The target is a DUF6759 domain-containing protein from Chryseobacterium.

Target sequence: MNPAAQTEREYQALIKTYKPETTDVLNSLLNDSSNSPNVSVSVENKSNCNMVLTISGNNYFKKIPIAANKTGSAMVPKNQNYNLSGMLCNSVYQKTKYIAGSFSIKLSN

Starting minibinder sequence: NKKKKIKEEDDDEDNFKKKIKIIFELLKELVAELLKIPGLDKKEKKELLKLLAKAEKMLKKYDKDPEKDFIKFIKELNIKYFLKKFAKKLKQ

Here is the predicted structure of the unmutated complex.
């Protein structure tokens, strides 16, 4: 089974139980609360494949299903390092990022 | 034959310009989810579509001052009102 097919199966399984954090992320961005212990992460999947983004950090782990050509988002504890990883079709994405404020990226292949 | 490298577009853009773009993308996805809810009447659907149309129109006009553009975007769209109005439906 190629990596894209494995990712699609993981995506389909995850969407059955995943609860989007879109409203929480919007409220965070609209209020610009510097006192909040959490900030938003947004990732646009600019590809024709569904993906699963893994965000891991100190006492934080989440898998976010992101449909093709859509944006996924989550609230994460601020002021720590995170590993962001996933498959964009058949290409591996991995990045380590210190997140202190709202963070957004667009991933394309 | 080789896998394409993933392009990561830099977020060096001004924080306010970045916030406006993200908010618009998230609004599009939120409205798409809300429009699937069976209890939504025609007036509510029209309201949501007008919100997106106004947001898109405002984005096309922004030019020089990202902080002022962000304040105008938030104030004129009244997004917090829409989030409150649809809060119960969003909590499924």
């Amino acid at each position: 089974m190629n990596p894209a097919a494995q990712t699609e199966r993981e995506y389909q399984a995850l969407i059955k139980t995943y609860k989007p954090e879109t409203t929480d992320v919007l409220n965070s961005l609209l209020n610009d609360s510097s006192n909040s212990p959490n900030v938003s992460v947004s990732v646009e999947n600019k590809s024709n494949c569904n993906m699963v983004l893994t965000i891991s950090g100190n006492n934080y782990f989440k898998k976010i299903p992101i449909a093709a050509n859509k944006t996924g988002s989550a609230m994460v504890p601020k002021n720590q390092n995170y590993n962001l990883s996933g498959m964009l079709c058949n290409s591996v994405y991995q990045k380590t990022k210190y997140i202190a404020g709202s963070f957004s990226i667009k991933l394309s292949n | 034959n080789k896998k394409k490298k993933i392009k990561e577009e830099d977020d060096d853009e001004d924080n306010f310009k970045k916030k406006i773009k993200i908010i618009f993308e998230l609004l599009k996805e939120l409205v798409a989810e809300l429009l699937k809810i069976p209890g939504l009447d025609k007036k509510e659907k029209k309201e949501l579509l007008k919100l997106l149309a106004k947001a898109e129109k405002m984005l096309k006009k922004y030019d020089k001052d990202p902080e002022k553009d962000f304040i105008k975007f938030i104030k004129e769209l009244n997004i917090k009102y829409f989030l409150k109005k649809f809060a119960k439906k969003l909590k499924q």

All structures and binding outcomes here are computed predictions, and none has been checked by experiment.

## Round 1

The first mutations to the binder are E9->K / L27->K / L30->G. E9 sits in the binder's strand, hydrogen bonding backbone to backbone with target K106. In its first helix, L27 grazes target L26 and L30 rests against target T22.

It would seem that this trio leaves predicted affinity far lower, and it is dropped. The variant cannot be placed on the target with any confidence, so there are no contacts to read. Lysine may be unwelcome beside target K106, and losing the leucines may weaken the helix's hydrophobic face, but these effects can't be separated.

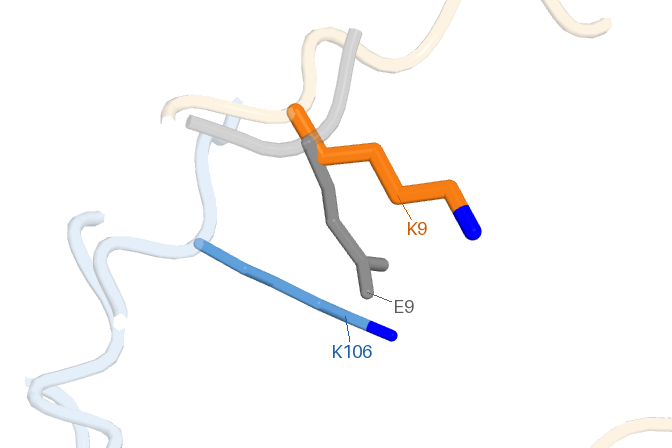
E9->K near target K106, with the old side chain in gray, the new one in orange and the target in blue. Only one of the repeated predictions is pictured each time, with dashes for its possible hydrogen bonds; a bond that most other predictions lack is treated as absent in the text.

## Round 2

L27->P changes only the first-helix leucine that grazes target L26.

Against the starting design, predicted binding is far weaker, and again no reliable complex emerges. Proline lacks the backbone NH that a helix needs, so the likely damage is to the binder's own structure, well beyond one light contact.

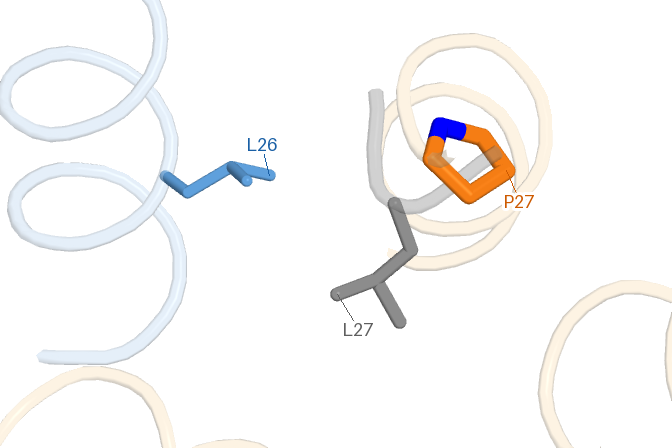
L27->P beside target L26.

## Round 3

E9->D shortens the strand residue that pairs with target K106 while keeping its negative charge.

This change increases the binder's predicted affinity, giving a new best design so far. D9 keeps the backbone pairing, adds a hydrogen bond to the backbone of target K106, and sits against target I105 and K106. Elsewhere, binder E8 loses touch with target L107, and binder I22 with target L29. The shorter side chain probably fits more snugly along the target's strand.

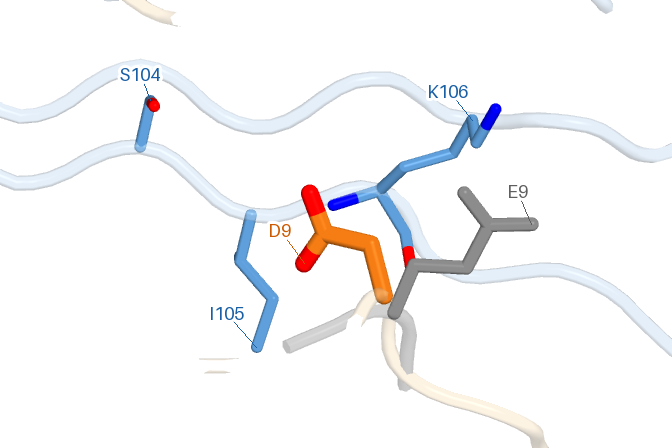
E9->D alongside target S104, I105 and K106.

## Round 4

Next comes I6->F / A53->S / K84->R. Binder I6, just before the strand, nestles among target L88, S91, V92, Y93 and L107. A53 and K84 have no lasting contact with the target.

The modelled affinity comes out lower, so the set is discarded. F6 keeps most of isoleucine's neighbors but loses target L107, while S53 and R84 stay out of contact. Binder K7 and D9 lose their backbone pairing with target S108 and K106, and binder L30 leaves target T22. The bulky ring may be prying the strands apart, though it is not tested alone.

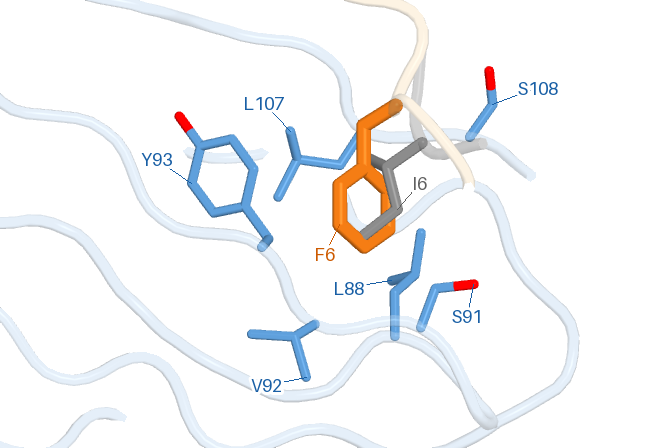
I6->F among target L88, S91, V92, Y93, L107 and S108.

## Round 5

In K4->S / I23->P, the first mutation replaces a loop residue whose backbone hydrogen bonds to target S91. The second replaces a first-helix residue lying against target L26 and L29.

The best design so far wins the predicted binding comparison by a wide margin, and the variant has no dependable pose. Proline is the likelier culprit, since it would both disrupt the helix and remove a hydrophobic contact. Serine could in principle keep the backbone bond at position 4.

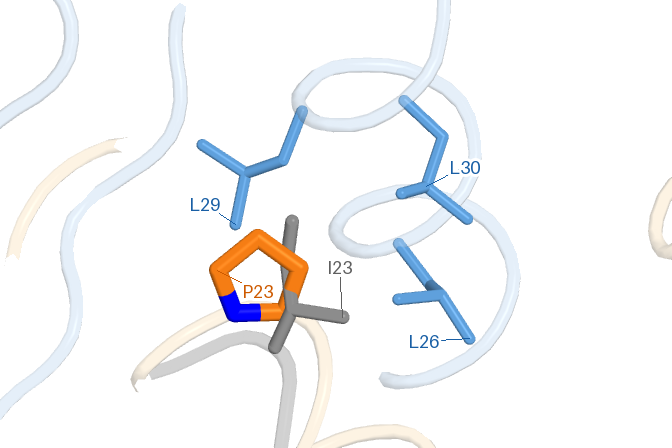
I23->P facing target L26, L29 and L30.

## Round 6

D10->E / E13->L alters a strand residue and a loop residue just beyond it. Neither touches the target consistently.

Together they raise the binder's predicted affinity, and both are carried forward. E10 forms salt bridges with target K95 and K97 and lies against K97, F103 and I105. L13 pairs its backbone with target S102 and contacts S102, F103 and S104. Between them, binder D11 now pairs with target S104.

Glutamate's extra reach plausibly brings its charge to the lysines, while leucine offers a nonpolar surface near F103. Either or both could account for the longer strand pairing.

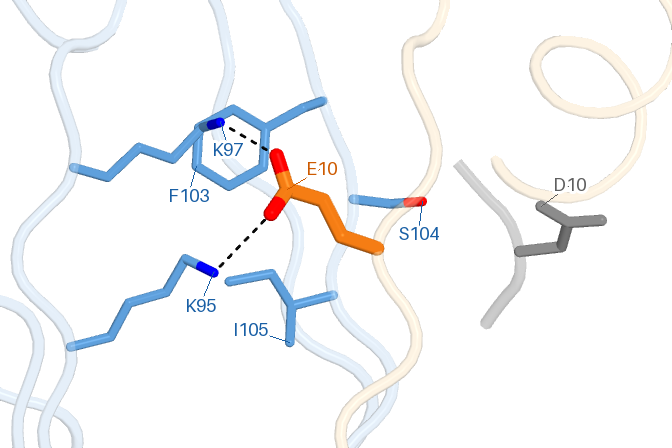
D10->E with target K95, K97, F103, S104 and I105, the old binder overlaid on the new pose.

## Round 7

This round tries E8->V / D69->E / F73->E. Binder E8 makes a salt bridge with target K95 and a hydrogen bond with Y93, touching I105 and L107 as well. D69 and F73, in the third helix, make no regular target contact.

Predicted affinity appears to fall, and the variant is set aside. V8 keeps contact with target Y93 and L107 but gives up the polar interactions. E69 and E73 remain off the target, and binder I74 loses target L30. Swapping an aromatic residue for a charge at 73 might unsettle the third helix, so the loss can't be pinned on valine.

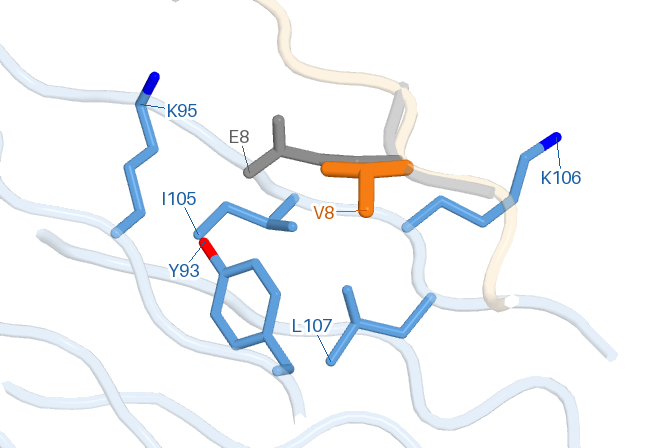
E8->V near target Y93, K95, I105, K106 and L107.

## Round 8

K7->D / E8->V / I22->T puts the same valine in different company. Binder K7 pairs its backbone with target S108, E8 has its bonds to target Y93 and K95, and I22 leans on target S42, E44 and S104.

In predicted binding, the advantage goes to the variant, which becomes the best design so far. D7 retains the pairing and also settles against target S108. V8 again touches target Y93 and L107, T22 only skims target L29, S42 and S104, and binder K19 gains a hydrogen bond to the backbone of target L29.

Valine favors strands and suits these hydrophobic neighbors, but no single mutation can take the credit. The salt bridge at position 8 does look dispensable, which points suspicion for round 7 toward the third-helix mutations.

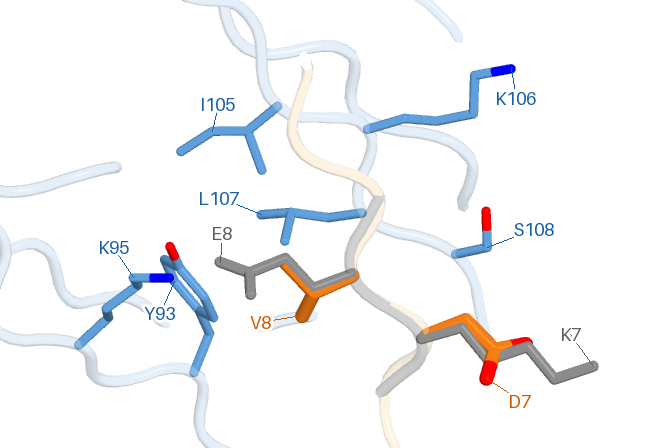
E8->V and K7->D along target Y93, K95, I105, K106, L107 and S108.

## Round 9

K84->R swaps one positive residue for another at a fourth-helix position with no stable target contact.

The change leaves the binder's predicted affinity essentially unaltered and is not kept. R84 doesn't engage the target either, making it an unlikely cause of the loss in round 4.

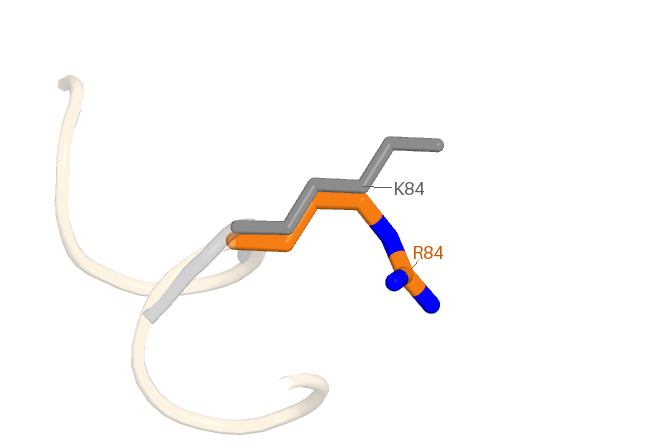
K84->R, with no target residue near enough to show.

## Round 10

K3->N / K84->R adds a mutation near the binder's N-terminus. Neither lysine has a persistent target contact in the best design so far.

It would seem that the pair leaves computed affinity about where it was, so neither is adopted. N3 just brushes target S91 and R84 stays clear, probably too little interaction to matter.

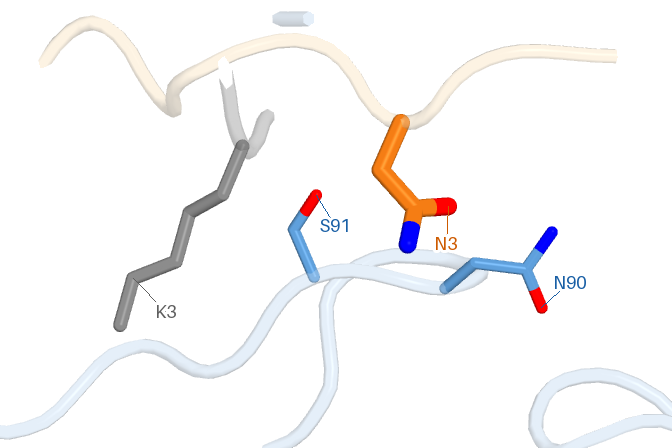
K3->N near target N90 and S91, the old binder overlaid on the new pose.

## Round 11

The mutations are D11->G / K19->R / K84->R. Binder D11 pairs its backbone with target S104, K19 touches target L29 and hydrogen bonds to its backbone, and K84 is out of contact.

Against the best design so far, predicted binding is roughly a tie, and nothing is carried forward. G11 preserves the pairing and R19 the hydrogen bond, with R84 still uninvolved. The hydrogen bonds survive, which may explain the tie.

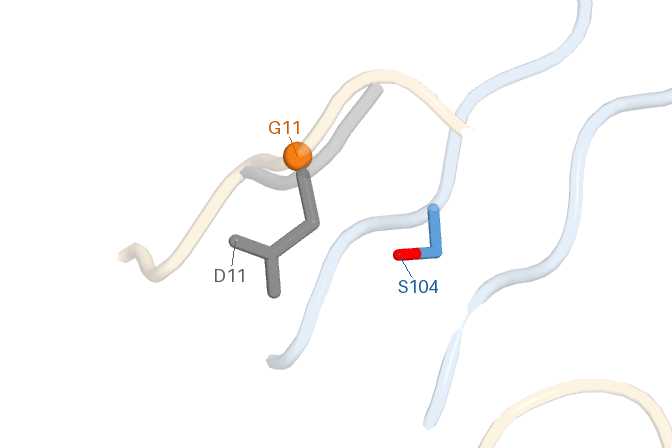
D11->G opposite target S104.

## Round 12

A32->E puts a negative charge in the first helix, where alanine has no sustained contact with the target.

The mutation decreases the binder's predicted affinity, so alanine stays. E32 does form a salt bridge with target K70, and the contacts don't explain the loss. An exposed salt bridge may simply be worth less than alanine's contribution to the helix.

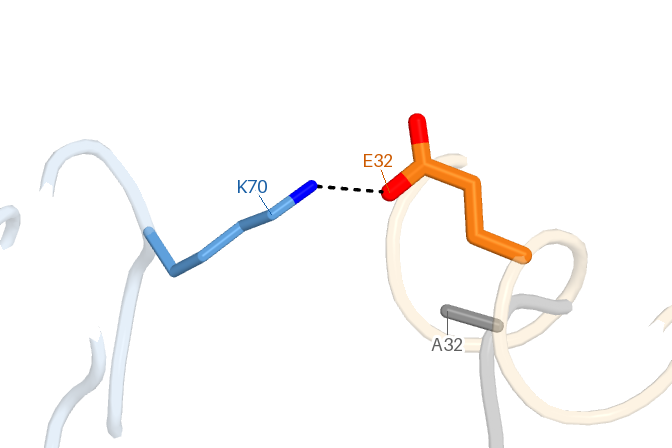
A32->E next to target K70.

## Round 13

K19->R now appears alone, replacing the lysine that touches target L29 and bonds to its backbone.

Modelled affinity seems to stay about level, and lysine is retained. R19 touches target L29 without the hydrogen bond this time, while binder D11 gains a salt bridge with target K106. Either long, positive side chain appears adequate here.

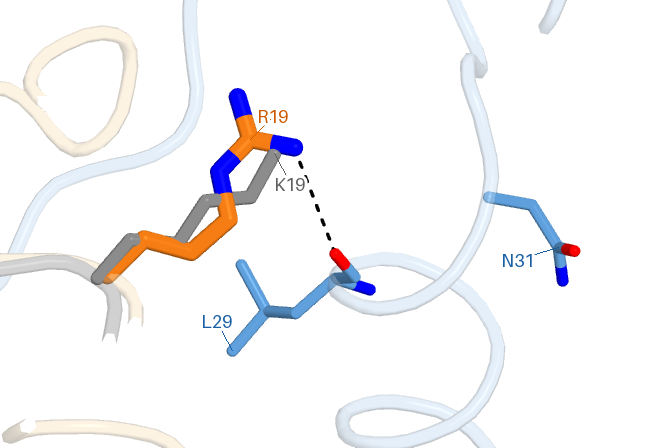
K19->R by target L29 and N31.

## Round 14

In K18->Y / E29->D / K80->V, binder K18 starts with no reliable target contact. E29 lies against target K70 and T71 and hydrogen bonds to the T71 backbone. K80, in the fourth helix, rests on target L30 and hydrogen bonds to N31.

The predicted binding comparison favors the best design so far, which stands. D29 hardly reaches its former partners, and neither Y18 nor V80 holds a contact. Binder K19 also lets go of target L29, and binder L30 of target L26. The side chains at 29 and 80 are probably too short, though their shares of the loss are unknown.

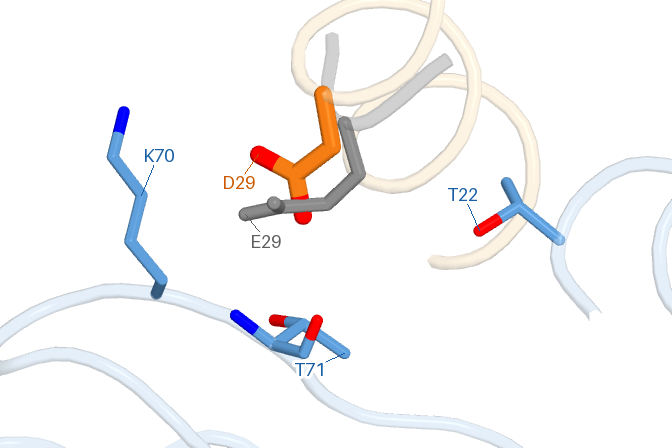
E29->D near target T22, K70 and T71.

## Round 15

I74->S / K80->V changes two binder residues that lie against target L30, with K80 also bonding to target N31.

This pair lowers the binder's predicted affinity and is dropped. S74 barely reaches target L30, while V80 touches it but cannot make the N31 bond. Binder K19 again loses target L29, although binder I23 gains target L30 and D11 gains a salt bridge with target K106. Less hydrophobic cover from position 74 and the missing hydrogen bond are both plausible costs.

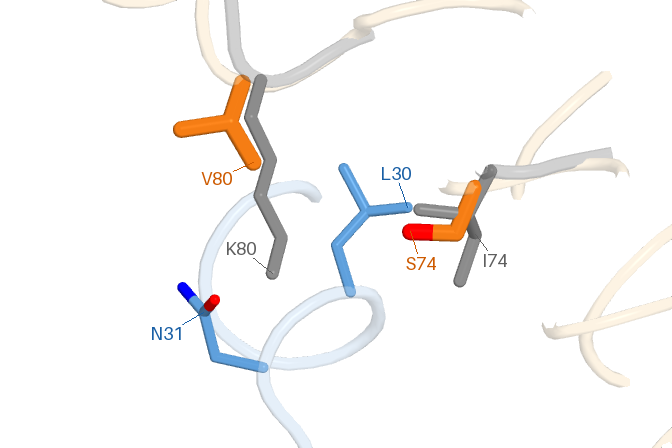
K80->V and I74->S around target L30 and N31.

## Round 16

Next is D12->L / E33->R / A87->V. Binder D12 lightly touches target S102 and F103, E33 sits against target P20 and hydrogen bonds to T22, and A87 makes no consistent contact.

It would seem that these leave predicted affinity far lower, and none is kept. L12 stays peripheral, R33 keeps target P20 but loses the T22 bond, and V87 meets target T23. Binder E29 picks up a bond to target T22, while binder K19 and E10 lose their close contact with target L29 and K97, respectively. Charge reversal at 33 or crowding at 87 could be responsible, but the contacts don't fully explain so large a drop.

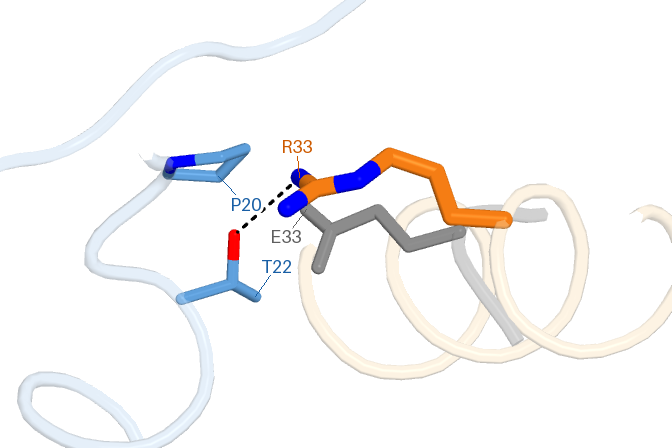
E33->R beside target P20 and T22.

## Round 17

D11->G, on its own, removes the side chain from the strand residue paired with target S104.

Predicted binding is about even with the best design so far, which stays in place. G11 keeps the backbone pairing. Elsewhere, binder K21 gains a salt bridge with target E44, binder D9 touches target K106, and binder L27 loses target L26. As in round 11, position 11 seems to contribute mainly through its backbone.

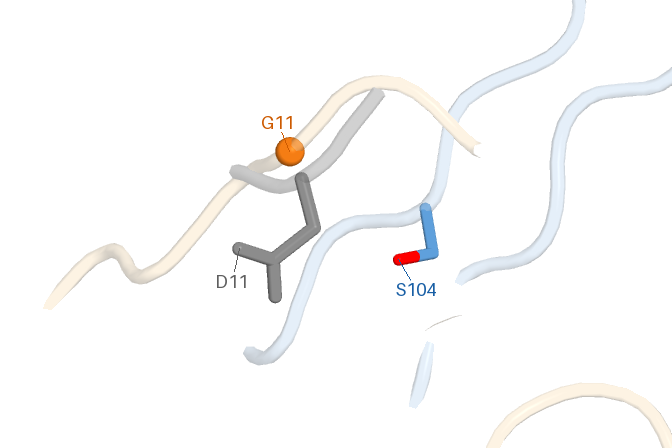
D11->G across from target S104.

## What this target wants

The best design overall comes from round 8 and carries K7->D / E8->V / E9->D / D10->E / E13->L / I22->T. It is predicted to bind far better than the starting design, with a confidently modelled interface.

Final sequence: NKKKKIDVDEDDLDNFKKKIKTIFELLKELVAELLKIPGLDKKEKKELLKLLAKAEKMLKKYDKDPEKDFIKFIKELNIKYFLKKFAKKLKQ

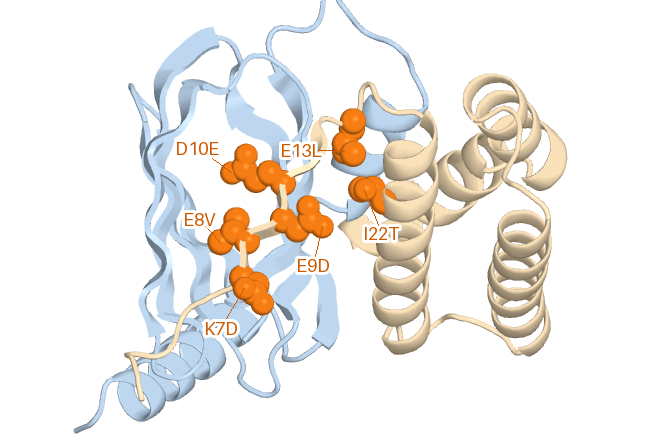
The final complex, with the target in pale blue, the binder in pale orange and side chains that differ from the start as orange spheres.

The predictions favor a binder that extends the target's sheet, with binder positions 7, 9, 11 and 13 pairing with the backbones of target S108, K106, S104 and S102. Aspartate beats glutamate at 9, and 11 tolerates even glycine. The best combination also has a glutamate at 10 reaching target K95 and K97, and aliphatic side chains at 6, 8 and 13 against the surface formed by target L88, Y93, F103 and L107.

On the helical side, the predictions favor hydrophobic residues at binder positions 23, 26, 27, 30, 74, 79 and 83, covering target V25, L26, L29 and L30. Long polar side chains line the rim: binder K19 reaches target L29, E29 reaches T71, E33 reaches T22 and K80 reaches N31.

The clearest thing to avoid is proline in the first helix. Glutamate at 32 is also disfavored, despite its salt bridge. An aromatic ring at 6, shorter side chains at 29, 74 or 80, and arginine at 33 all appear in designs predicted to bind worse, though only alongside other mutations.